Designing a minibinder against a Cyanophyceae alpha/beta hydrolase

A helix-borne tryptophan, lying beside a beta strand, is the landmark of this site on an alpha/beta hydrolase from Cyanophyceae.

Target sequence: MAKQNAARRIGLLAIRGCNNSNRSGDVIFVHGLGDHPIKAWHPNPRKIENEIDTEDFWQRKLPELDFWLNWLGEYRSDLGIWSYGYEAMPFEEDTVLPIKEKGKASPIFDQASDLLKRLEMKNFRERPRIFVTHSLGGLVVKETLYSAYDYCN

Starting 93-residue minibinder: DPDRPRATLPPEFYFDPDDDDDDDDELNSPSVNVYVMTDDDPTASEANVSAGEEREVRVRTDAFVVTFSVAVEARDGGKRYRLKMSLSIEPPS

In silico complex, binder last:
Amino acid sequence: MAKQNAARRIGLLAIRGCNNSNRSGDVIFVHGLGDHPIKAWHPNPRKIENEIDTEDFWQRKLPELDFWLNWLGEYRSDLGIWSYGYEAMPFEEDTVLPIKEKGKASPIFDQASDLLKRLEMKNFRERPRIFVTHSLGGLVVKETLYSAYDYCN
Amino acid sequence: DPDRPRATLPPEFYFDPDDDDDDDDELNSPSVNVYVMTDDDPTASEANVSAGEEREVRVRTDAFVVTFSVAVEARDGGKRYRLKMSLSIEPPS
């Protein structure tokens, strides 16, 4: 099944409260393998399946979407709420990619490196960071934290 | 407690374990982890929760106290999972 809006769903997505320079912390949600940075945290993802690939969804509907991340941001407007989106497939599924596209599998280490880079680019060290992860998203975060710790030592 | 800052998430996620089959491993099992990192504590804290379990994680830092509660229950004969999560972030006391 073809991916839609790949640029929109990839990276460190600002969900709510992220422009507040005085925020007291950041909460970063990291979905599991084969999931989606919005659908993974929606109580009924089938309801948004047909619109999540549209630009109108990302520009207009997402800020008002009735799902967990907006709920958290509404109750804690002093926090930045983020969702990290990545596209990684099991090694077996990587066999559908052409050879000229090296990196046929995006191992957990590549995703962890990308997350670390994005966090550093946004100066996340200035505030406490809380990661909430699902399934293999936990491995991505573990590797991110290990790399960050090792780098500072 | 209306004076304590707290975030309460809706009680239900849906995972589709129906893809199905499953003898294999735990990739489709729901698990939720919380990691907390500050400059004062580079070591992350985590908890894992499997279907049928209930866990509470409390992490204390110089900046805040995080309380994360999660319960995972199988629904619809194991074809769906419901997560009940509560995330509270409070000043240290």

All structures and effects on binding here are computed, so they are plausible estimates rather than measurements. Target residues are labelled as such, and all others belong to the binder. Each trial mutates the working design, the best so far.

1. Q: What does M85Q do in the binder's fifth strand? A: It is predicted to boost binding. Glutamine keeps methionine's packing against target W68 and adds a hydrogen bond to target H134, so a polar tip probably suits this spot. The pose also shifts: F13, F68 and L87 gain packing, while Y35 leaves target L145. M85Q joins the working design.

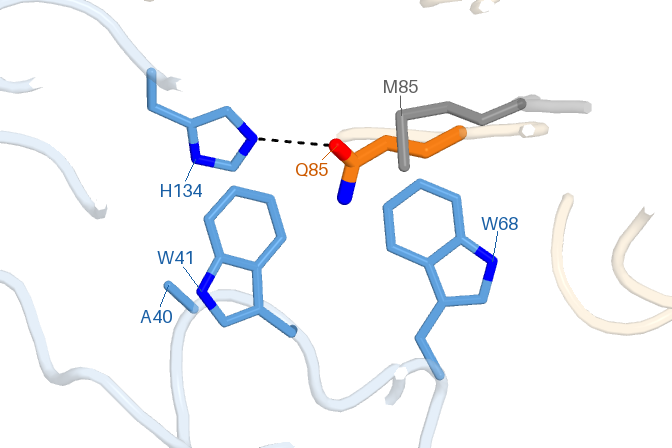
M85Q, with the old side chain in gray, the new one in orange, and target A40, W41, W68 and H134 in blue. Dashes in these pictures mark polar contacts in a single prediction; the text counts only contacts that most of the models share.

2. Q: How does the loop mutation D19G fare? A: It is predicted to be neutral and is not kept. A salt bridge to target R46 disappears, perhaps offset as R4 pairs with target E74 and P5 settles against target W71.

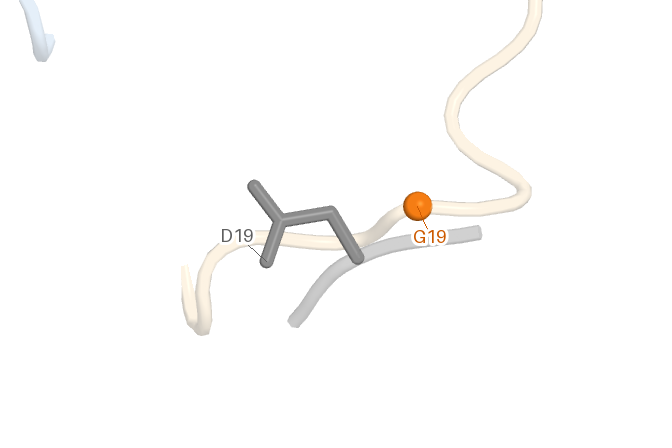
D19G, with the old binder overlaid on the new pose.

3. Q: What follows from I89Y in the fifth strand? A: The variant is predicted to bind far more weakly. Isoleucine rests against target L72 and I130, and its backbone hydrogen-bonds to target R76. With tyrosine, no reliable pose emerges, possibly because the ring is too large for this hydrophobic niche. Isoleucine stays.

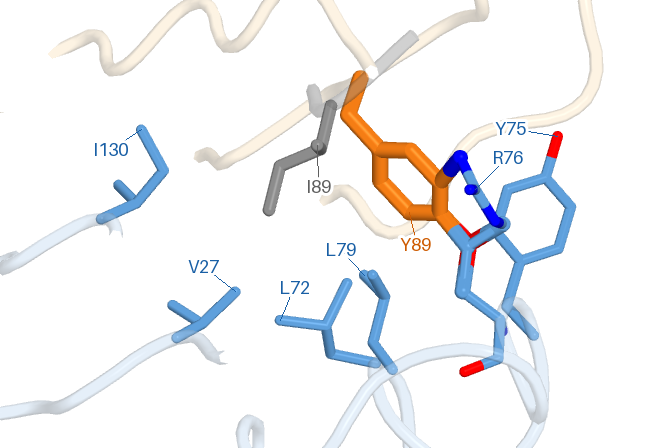
I89Y among target V27, L72, Y75, R76, L79 and I130.

4. Q: What is the effect of D20E in a loop? A: Predicted binding is about the same. Aspartate only grazes target R46, and the longer glutamate finds no lasting partner, suggesting a peripheral position. The pose shifts, loosening contacts with target W71 and P43. The working design is unchanged.

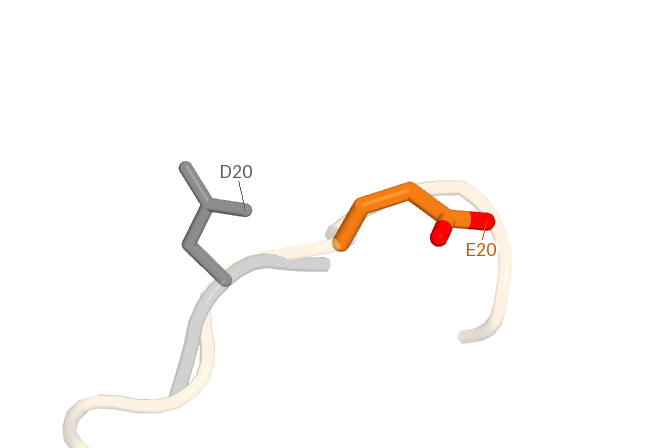
D20E, with the old binder superimposed on the new pose.

5. Q: How does N33L in the first strand compare? A: It performs about equally in silico and is set aside. Asparagine brushes target T133 and S135, whereas leucine forms a backbone hydrogen bond with target S135, a link that makes no direct use of its hydrophobic side chain.

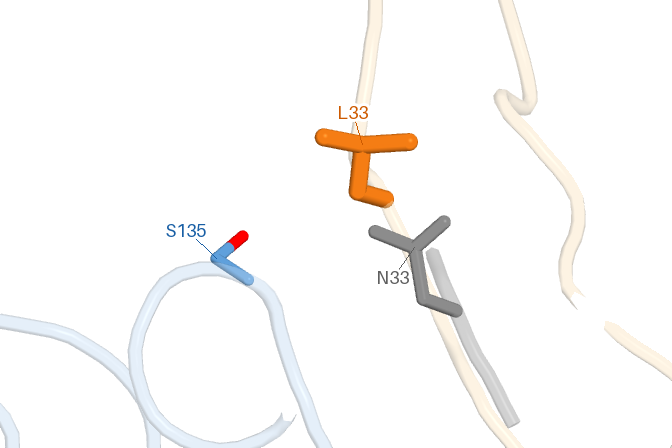
N33L beside target S135, with the old binder overlaid on the new pose.

6. Q: What happens with F68G in the fourth strand? A: It is predicted to diminish binding. Phenylalanine covers target W68 and V132, which glycine cannot reach. The pose shifts, and F13, Q85 and L87 lose packing too. These losses probably outweigh a new hydrogen bond from E90 to target Y75. Phenylalanine remains.

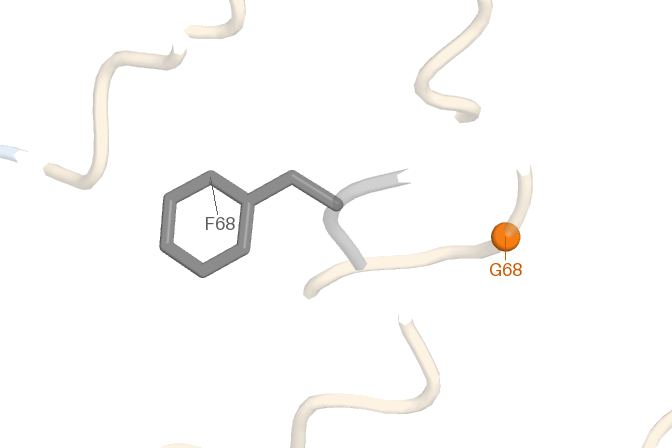
F68G, with the old binder laid over the new pose.

7. Q: What does L87F do in the fifth strand? A: It is predicted to be strongly deleterious and is dropped. Leucine fits against target F29, W68 and V132. Phenylalanine meets target W68 and L72 instead, and I89 loses hold of target I130. The rigid ring seems to fit poorly and disturb its neighbour.

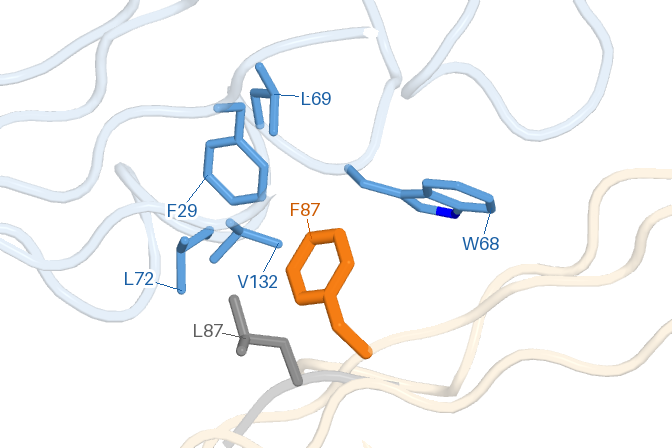
L87F among target F29, W68, L69, L72 and V132.

8. Q: How do the loop mutations L9M and F13M fare together with P42I in the second strand? A: The combination outperforms the working design in silico. M9 retains leucine's contact with target W68 and adds target L72. M13 also stays on target W68 but gives up target P43. Where proline skimmed target Y149, I42 lies against target L145. Better hydrophobic packing may be responsible, but no mutation can be credited alone. All three carry forward.

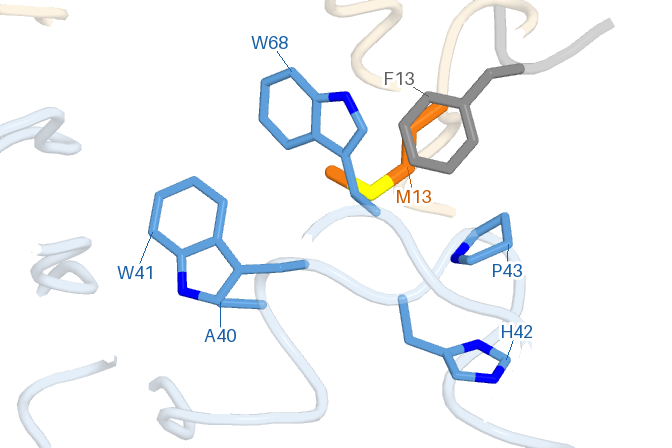
F13M near target A40, W41, H42, P43 and W68.

9. Q: What comes of D39S in a loop? A: The variant is predicted to bind more weakly. Aspartate hardly reaches target R129, while serine nestles against it and hydrogen-bonds to it, and M37 gains target L145. These added contacts do not explain the result. Aspartate stays.

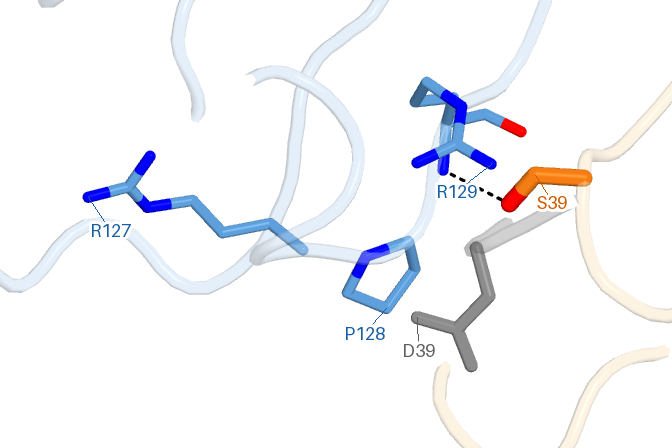
D39S beside target R127, P128 and R129, with the old binder overlaid on the new pose.

10. Q: How does the loop mutation F15Y perform? A: It underperforms in silico and is discarded. Phenylalanine has no persistent contact at this stage, while tyrosine makes a backbone hydrogen bond with target P43. That gain leaves the decline unexplained.

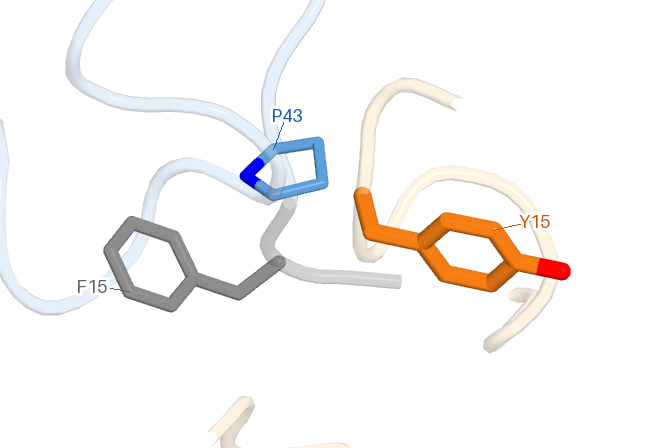
F15Y near target P43, with the old binder superimposed on the new pose.

11. Q: What is the effect of V36W in the first strand? A: It is predicted to diminish binding sharply. Valine sits against target I130, and tryptophan extends to target P128 as well, while S31 and M37 gain contacts. Nothing in these contacts accounts for the drop, though the bulky ring may strain the strand pairing. Valine is retained.

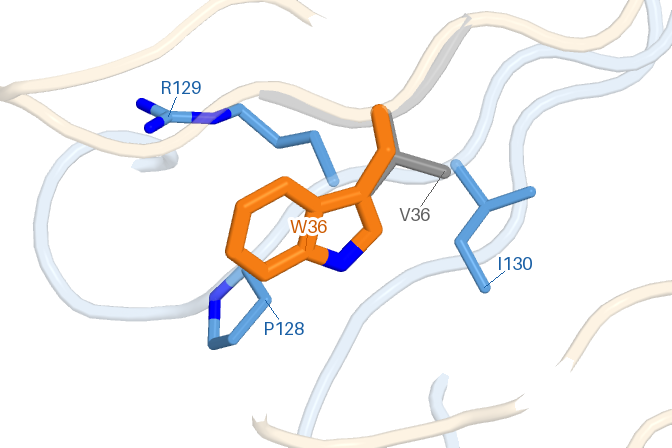
V36W beside target P128, R129 and I130.

12. Q: What does M37P do in the same strand? A: It underperforms by a wide margin in silico. Methionine touches target R129 and hydrogen-bonds to it backbone to backbone. Proline touches target R129, F131 and L145 but loses that bond, probably because it lacks an amide hydrogen. The pose shifts, costing F64 and L87 some packing. Methionine remains.

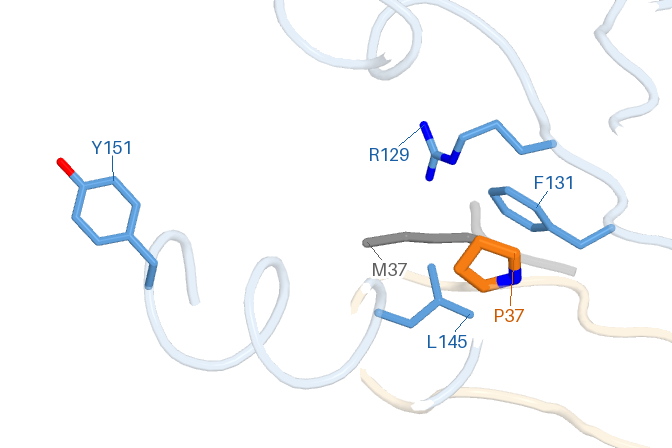
M37P with target R129, F131, L145 and Y151.

13. Q: How does I89M in the fifth strand fare? A: It is predicted to be highly deleterious and is not adopted. Methionine preserves isoleucine's current contacts with target V27 and L79, but the pose shifts, and both the packing on target I130 and the backbone bond to target R76 vanish. Together with I89Y, this suggests that the niche needs a compact, branched shape.

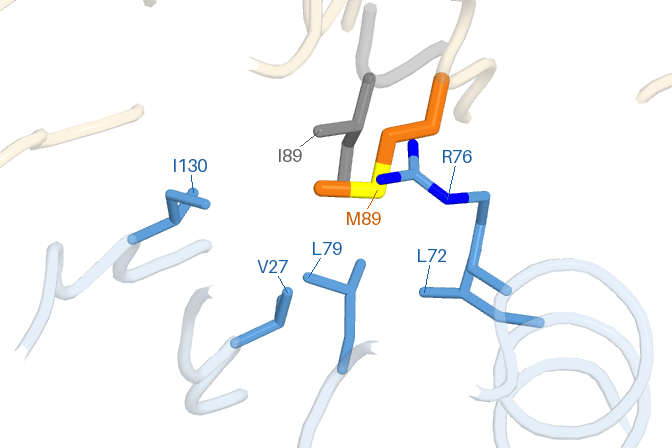
I89M among target V27, L72, R76, L79 and I130.

14. Q: What follows from N33S in the first strand? A: The variant is predicted to bind more tightly and becomes the working design. Both asparagine and serine hydrogen-bond to target T133 through backbone and side chain, so the contacts do not reveal why. Since leucine is neutral in an earlier design, serine's smaller size may be what helps.

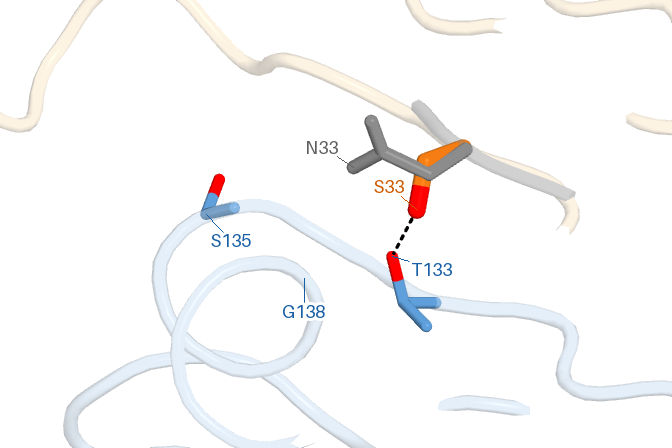
N33S near target T133, S135 and G138.

15. Q: What happens with D41G in the second strand? A: It is predicted to be neutral and is left out. Aspartate only just reaches target Y149, and glycine has no stable contact, so little seems to depend on this side chain.

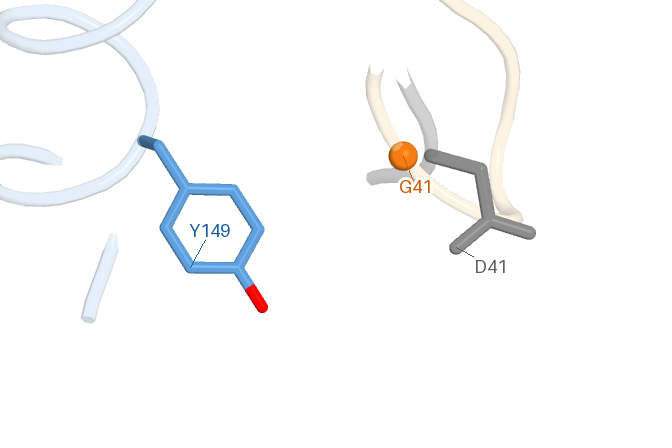
D41G beside target Y149.

The best design comes from trial 14 and carries L9M, F13M, N33S, P42I and M85Q. It far outperforms the start in silico, with a confidently predicted interface.

Final sequence: DPDRPRATMPPEMYFDPDDDDDDDDELNSPSVSVYVMTDDDITASEANVSAGEEREVRVRTDAFVVTFSVAVEARDGGKRYRLKQSLSIEPPS

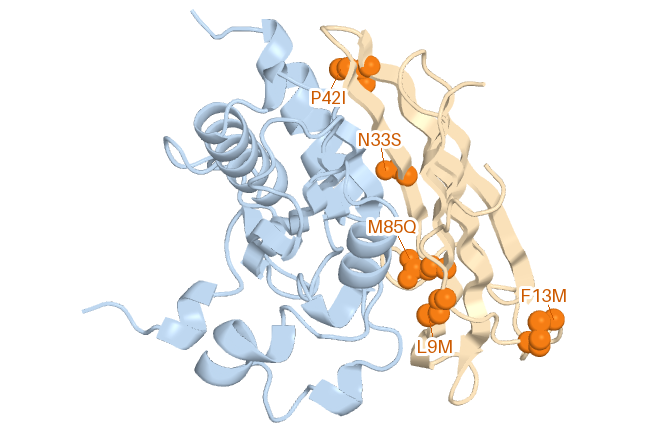
The final complex, with the target in pale blue, the binder in pale orange, and side chains that differ from the start as orange spheres.

The predictions favor a binder that pairs a strand with the target's, joining the backbones of S31, S33, Y35 and M37 to target S135, T133, F131 and R129, respectively. They prefer small, polar serine at binder position 33, compact valine at 36 and an available backbone amide at 37. Y35, never mutated here, and I42, tested only in combination, lie against the helix bearing target L145.

Alongside that strand, they favor closely fitted hydrophobic side chains: an aromatic ring at binder position 68 against target W68 and V132, leucine at 87 against target F29 and V132, and isoleucine at 89 among target V27, L72, L79 and I130. Glutamine at 85 supplies a polar partner for target H134.

The predictions disfavor bulky rings at binder positions 36, 87 and 89, methionine at 89, proline at 37 and glycine at 68, as well as D39S and F15Y for less clear reasons. The acidic residues at 19, 20 and 41 appear to matter little. Extra contacts alone do not ensure tighter predicted binding.